Designing a nanobody against a PqqA binding protein

The target is a PqqA binding protein from the Acetobacteraceae, or possibly one domain of it. The site we are looking at spans strands, helices and the loops beside them, and mixes greasy side chains with charged ones.

Here is the target: MTPLTEQDSPGFTRGYRLQHDKVRDQWLIQAPERALIADPIAAIVLQLLDGKRSVASIIDELCSRFDAPRETIAHDVMALLSGLIEKRVLRL

And here is the starting binder, a nanobody of 122 residues: QVQLVESGGGVVQAGGSLRLSCAASGSKFRIIVMAWYRQAPGNVRRLVAAIDTEDGDTNYEDSVRGRFTISRDNAENTVSLQMNSLKPEDTAIYYCNVIESSSNPFFTIESWGQGTQVTVSS

The two are predicted to dock like this:
Amino acid sequence: MTPLTEQDSPGFTRGYRLQHDKVRDQWLIQAPERALIADPIAAIVLQLLDGKRSVASIIDELCSRFDAPRETIAHDVMALLSGLIEKRVLRL
Amino acid sequence: QVQLVESGGGVVQAGGSLRLSCAASGSKFRIIVMAWYRQAPGNVRRLVAAIDTEDGDTNYEDSVRGRFTISRDNAENTVSLQMNSLKPEDTAIYYCNVIESSSNPFFTIESWGQGTQVTVSS
């Protein structure tokens, strides 16, 4: 298992897609048998994933939106994305 | 993966009552919310009532408040909806909905039943 780096550009694995439930104003990952409802921070990160943008670029964008140290934002983003890669929801 | 089985739907005259039940089985994670949604023809699925499994707090759509009561049994994996003073506008497919906490702190898991028809005739 290759660790995620900030230079990687992850994208959704085939069969997974990000979906916006407009009625409930929730973002979710649609999977074959269930839906994963993203918390608000995860939703923002997932909307920036396009398979081309690096993790570093995503972190930098979040730093411009939130008043938090980059170290904190990077830790949370890396934890979120690494977990999804481990579950094969995302791919490198 | 949780499986949800609804029961108790049917045809009833306006002013009558029905009790819906939903049994959840096969849950691998802690269930944190149990809810009922409904969908009338040509409309989106909308929340009717929800109950938080930790503190028992309830939430109701305005049009059913005072007429419908959501509750769960001592096993905490069965949720019921007592529907009193039914109106033709309550006619819809009623869906059981369960939210589980997951091992990933950034997500919860949503599951739906297949639905049970409630028809209120005047």

Numbering simply counts along each chain, with no antibody scheme. All the structures and binding effects that follow are computed estimates, and none has been tested at the bench.

At the start, the binder relies mostly on its CDR3 loop. Its F106, T108 and E110 make backbone hydrogen bonds with the target's D39, I37 and A35, respectively. Its F107 sits among the target's I29, L36, A38, L46, L80 and L84, and E110 forms a salt bridge with the target's R24. From the framework, Y37 hydrogen-bonds to that same arginine, and V44 rests on the target's V23. Each trial makes swaps in the best design so far, which we call the parent.

The first trial is P105R+F107L, and with it the binder is predicted to hold the target far less firmly. In the parent, P105 only grazes the target's D39, while F107 fills a hydrophobic pocket. The variant has no reliable pose, so we cannot read its contacts or divide the blame between the swaps.

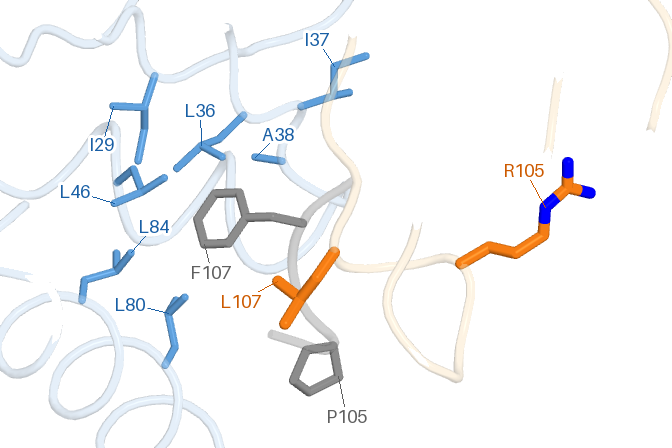
P105R+F107L laid onto the parent's pose near the target's I29, L36, L80 and L84, with old side chains gray, new ones orange and target residues blue. Throughout, dashed lines are the polar contacts of just the one model drawn; some don't hold up in repeat predictions, and the text doesn't count them.

Next is F107L alone, and the thing to know is that it weakens the predicted interaction. Leucine keeps the greasy character but is smaller than the ring it replaces. This parent may need that bulk to stay seated, though the variant's placement is too uncertain to confirm it.

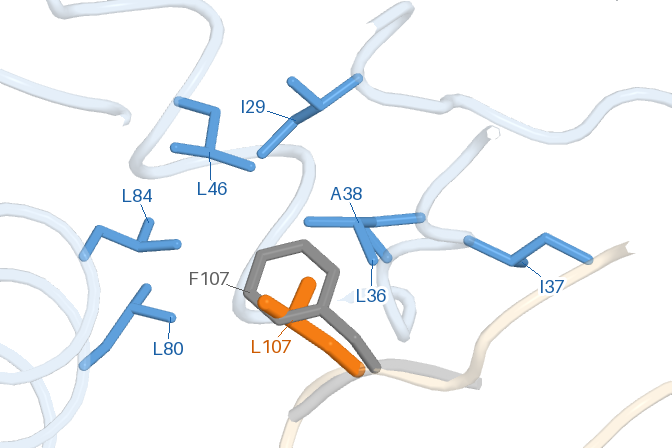
F107L beside the target's I29, L36, A38, L46, L80 and L84.

If E110D is tested, it should come out far behind the parent. Aspartate keeps the charge that pairs with the target's R24, on a side chain one carbon shorter. The model cannot place this variant with confidence, so no new contacts explain the drop.

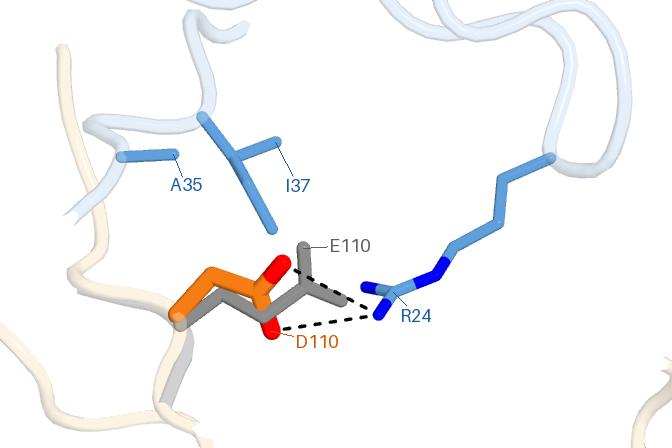
E110D with the target's R24, A35 and I37.

Against the parent, the F107Y variant loses heavily on predicted affinity. Tyrosine adds a hydroxyl to a ring surrounded by the target's hydrophobic side chains. No convincing pose emerges, but a reasonable inference is that the pocket has neither room nor a partner for that polar group.

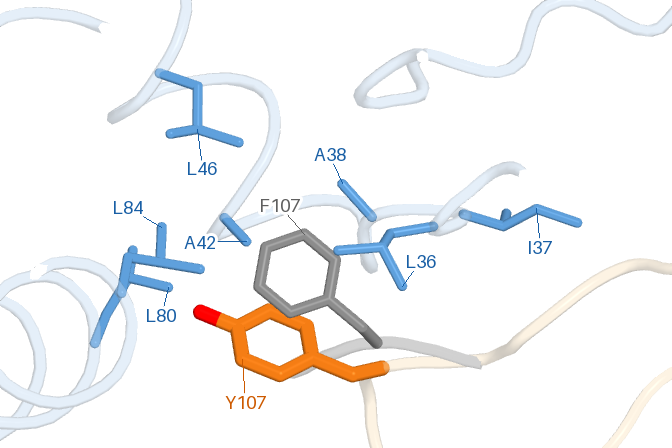
F107Y laid onto the parent's pose among the target's L36, A38, L46, L80 and L84.

Basically, P105R+T108R pushes predicted binding upward. Where proline brushed the target's D39, R105 forms a salt bridge with the target's D76, on a helix. R108 keeps the backbone hydrogen bond that threonine made with the target's I37, and the binder's F106 gains contact with the target's A79. The new charge pair is a plausible cause, but neither swap is tested alone. Both go forward in the new parent.

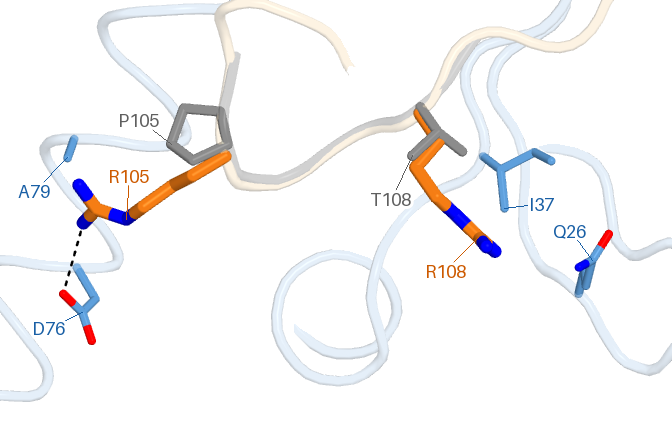
P105R+T108R with the target's Q26, I37, D76 and A79.

With F106Y+F107D+I109L, the binder is expected to hold the target much less firmly. In the parent, F106 lies against the target's A42, A79 and L80, and I109 against the target's R34. The variant finds no dependable pose. Burying a charge at position 107 would be costly, which makes F107D a suspect, but only one of three.

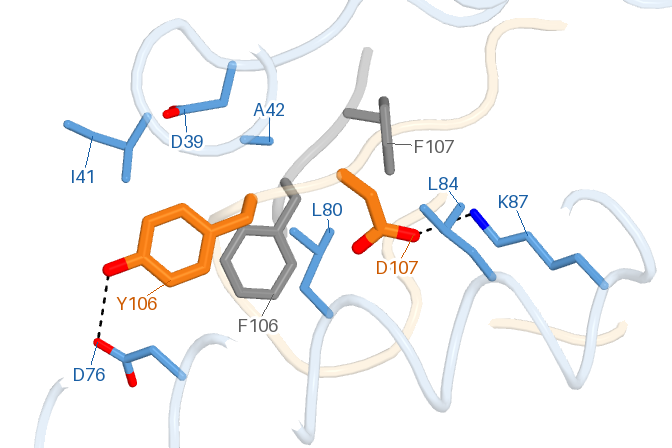
F106Y+F107D near the target's D39, A42, L80 and L84.

The thing to know about I99F+F107G+E110D is that it greatly weakens the modelled interaction. These swaps enlarge a residue that just brushes the target's I37, remove the pocket-filling side chain and shorten the partner of the target's R24. An empty pocket could well hurt, but the pose is unresolved and the effects cannot be separated.

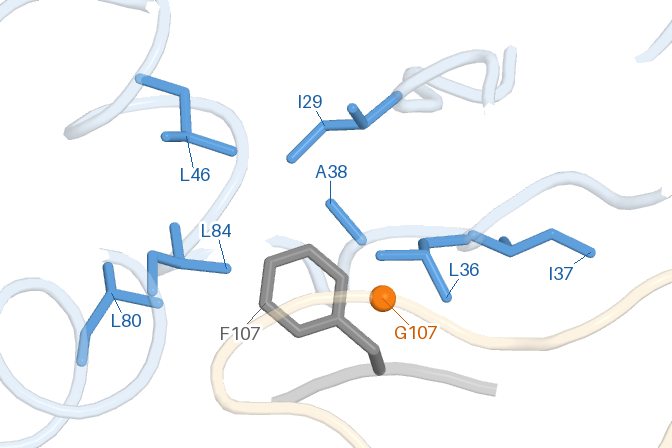
F107G laid onto the parent's pose by the target's I29, L36, L80 and L84.

If E110D is tested in this parent, it should finish far behind. Even with the two added arginines, giving up the glutamate that bridges to the target's R24 leaves no trustworthy pose.

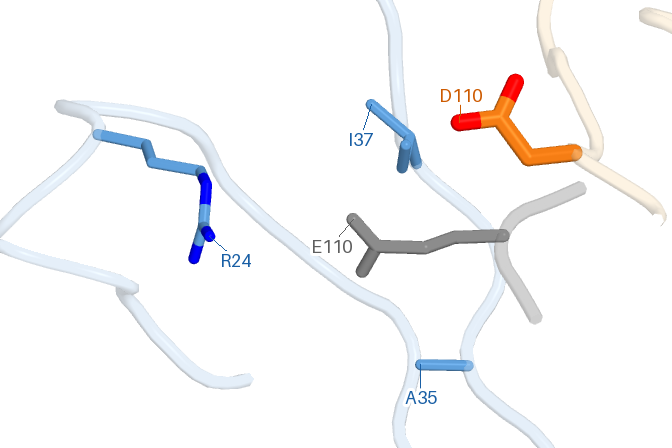
E110D beside the target's R24, A35 and I37.

Against the parent, the S103D variant wins on predicted affinity. Serine scarcely reaches the target's K87, whereas aspartate forms a salt bridge with it. This is a single swap, so the gain is its own, and it likely comes from giving that helix lysine an opposite charge. D103 joins the parent.

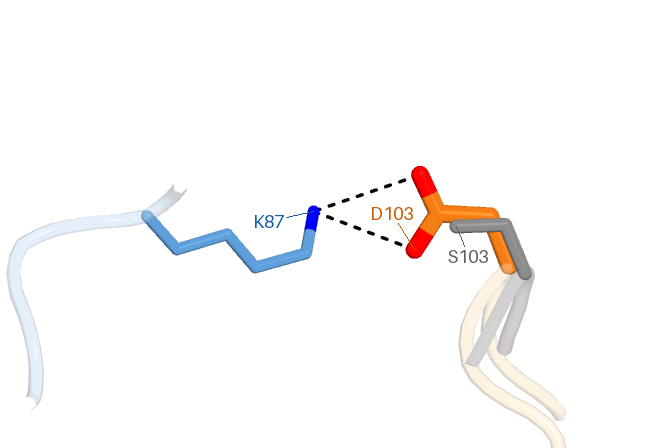
S103D next to the target's K87.

Now we return to F107L, which basically moves predicted binding nowhere. Phenylalanine reaches across the pocket, while leucine keeps only the target's A38 and L84. The binder's F106 trades the target's A42 and A79 for D39, I99 settles against the target's I37, and I109 leaves the target's R34. The same swap carried a penalty earlier, so perhaps the added salt bridges now steady the loop. The parent keeps F107.

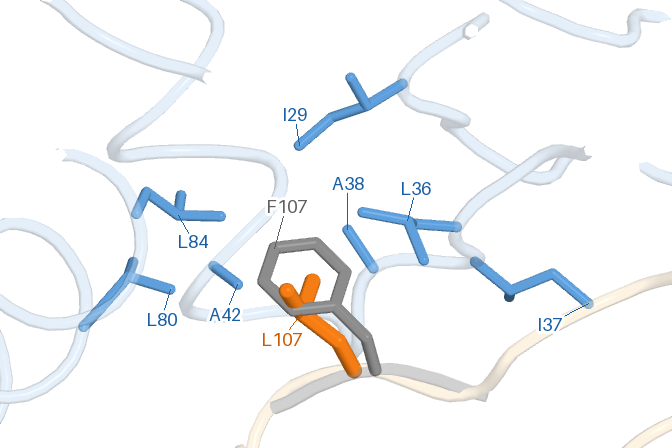
F107L among the target's I29, L36, A38, A42, L80 and L84.

With D103E, the binder is predicted to hold the target less firmly. The salt bridge to the target's K87 disappears, and glutamate finds no lasting contact in its place. The charge is unchanged, so the longer, more flexible side chain probably positions it less well.

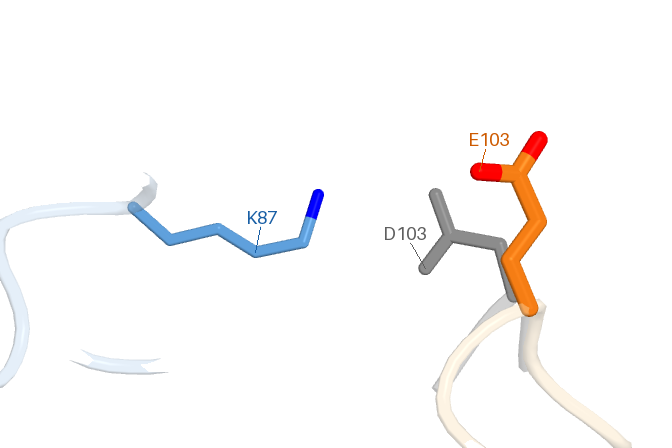
D103E next to the target's K87.

The thing to know about D103E+F107D+R108M is that it sharply weakens the predicted interaction. It repeats the lengthening at 103, puts a charge at the pocket position, and replaces an arginine whose contact with the target's I37 is through the backbone. The first two look unfavorable, but without a credible pose we learn little about methionine.

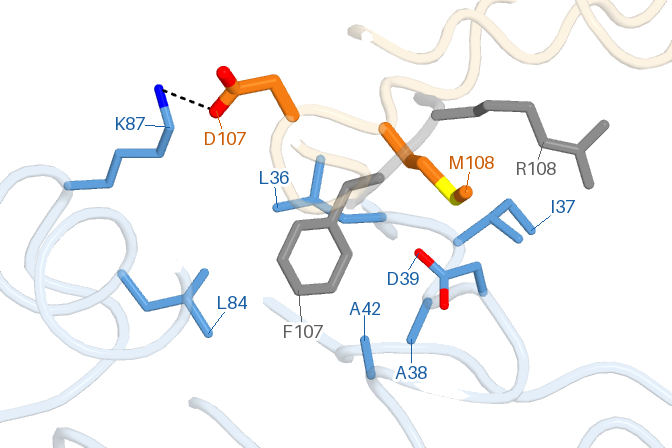
F107D+R108M near the target's L36, I37, A38, D39 and L84.

If V33I+F107L+E110D is tested, it should come out ahead of the parent. L107 touches the target's I29, A38 and L84, a smaller footprint than the ring had. D110 keeps the salt bridge to the target's R24, the backbone bond to A35 and the contact with I37, and now also nestles against the target's L28 and A35. Position 33, in the binder's CDR1, has no steady contact before or after.

Elsewhere, the binder's I99 gains the target's I37, while Y37 loses its hydrogen bond to the target's R24, and V44 and F106 let go of the target's V23 and A42. So two swaps that never help alone succeed in company. Perhaps the shorter side chains let the loop sit differently, but we cannot assign the credit. All three go forward.

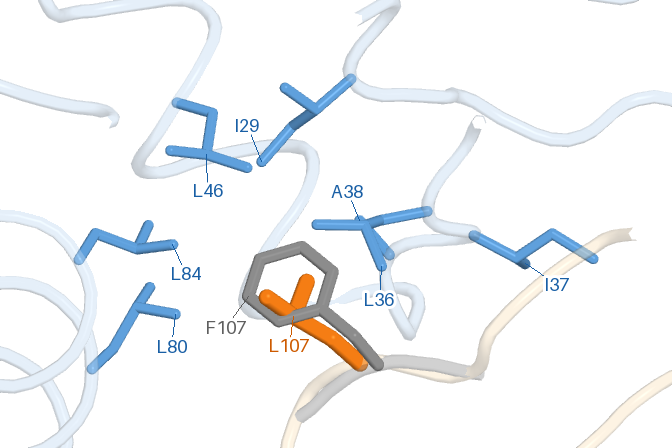
F107L with the target's I29, L36, A38, L80 and L84.

Against this parent, the D55T+D110E variant loses on predicted affinity. Position 55, in CDR2, makes no steady contact either way. Glutamate at 110 keeps the bridge to the target's R24 but gives up the snug fit against L28 and A35, and the binder's L107 loses the target's I29. The earlier contacts of the binder's Y37, V44 and I109 return, evidently without making up the difference. Aspartate seems to suit this parent better, although D55T may contribute.

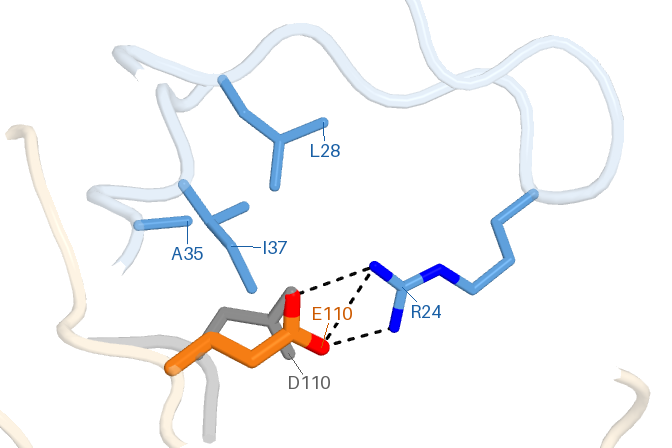
D110E with the target's R24, L28, A35 and I37.

Basically, D103S+N104Y+F106Y pushes predicted binding steeply downward. It removes the acid paired with the target's K87, enlarges a residue that skims the target's L80, G83 and L84, and adds a hydroxyl to the ring lying on the target's A79 and L80. Lost charge pairing and crowding are both plausible, but the pose is too uncertain to tell.

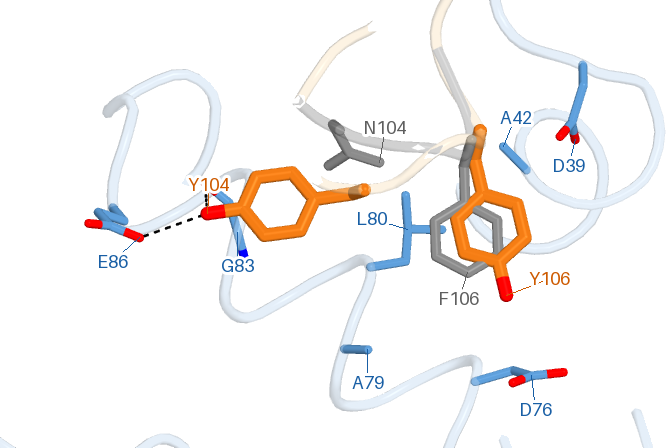
N104Y+F106Y near the target's D39, D76, A79, L80 and G83.

With L107W, the binder is expected to hold the target far less firmly. Leucine fits against the target's I29, A38 and L84, whereas the tryptophan variant cannot be placed reliably. The double ring is probably too large, so being hydrophobic is not enough.

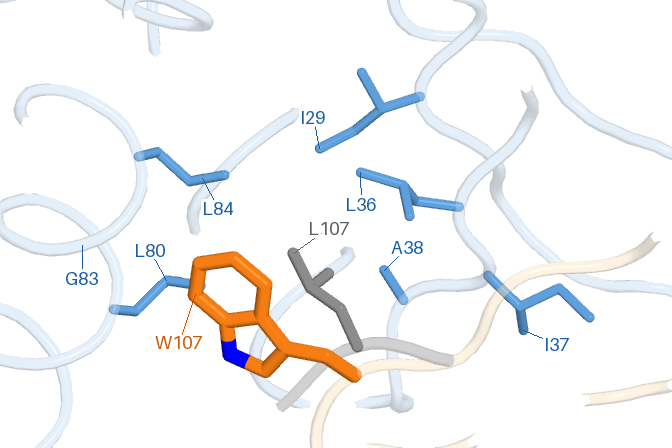
L107W laid onto the parent's pose among the target's I29, L36, A38, L80 and L84.

The thing to know about F106V+L107F is that it severely weakens the predicted interaction. Valine removes the ring that lies along the target's D39, D76, A79 and L80, and no clear pose remains. Phenylalanine at 107 served earlier parents, so the cause may be the smaller residue at 106, or a ring at 107 clashing with the reshaped loop.

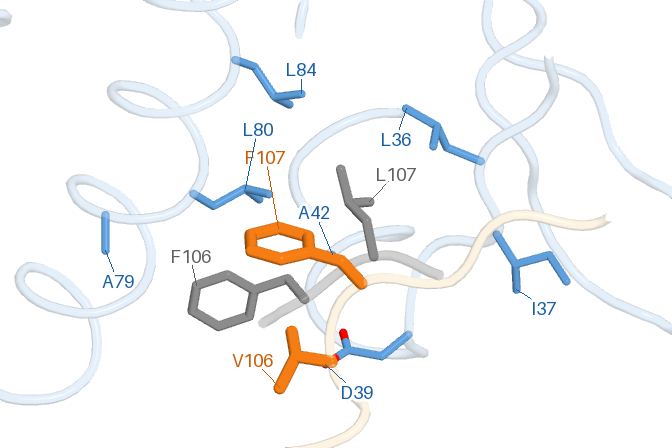
F106V+L107F laid onto the parent's pose near the target's L36, D39, A79, L80 and L84.

The best design overall carries V33I+S103D+P105R+F107L+T108R+E110D. It is predicted to bind far better than the start, with a confidently modelled interface.

Its sequence is: QVQLVESGGGVVQAGGSLRLSCAASGSKFRIIIMAWYRQAPGNVRRLVAAIDTEDGDTNYEDSVRGRFTISRDNAENTVSLQMNSLKPEDTAIYYCNVIESSDNRFLRIDSWGQGTQVTVSS

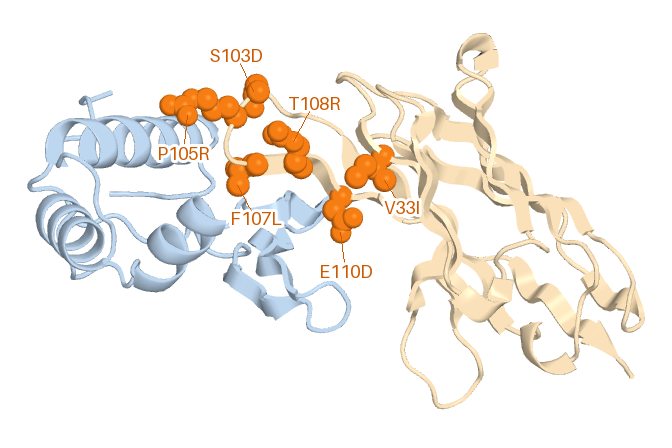
The final complex, with the target pale blue, the binder pale orange and side chains that differ from the start as orange spheres.

So what does this target want? The predictions favor a CDR3 that bonds through its backbone at 106, 108 and 110 to the target's D39, I37 and A35. They favor phenylalanine at 106 against the target's helix, and leucine or phenylalanine at 107 in the pocket by I29, A38 and L84, depending on the surrounding sequence. Around that core they favor matched charges: aspartate at 103 for the target's K87, arginine at 105 for its D76, and an acid at 110 for its R24, which the binder's framework Y37 and W112 also touch.

They disfavor glutamate at 103 and tyrosine or tryptophan at 107. Every combination that puts aspartate or glycine at 107, or replaces F106, also fares badly. And aspartate at 110 is favored only in the design that also has I33 and L107, so judge a swap within the sequence that carries it.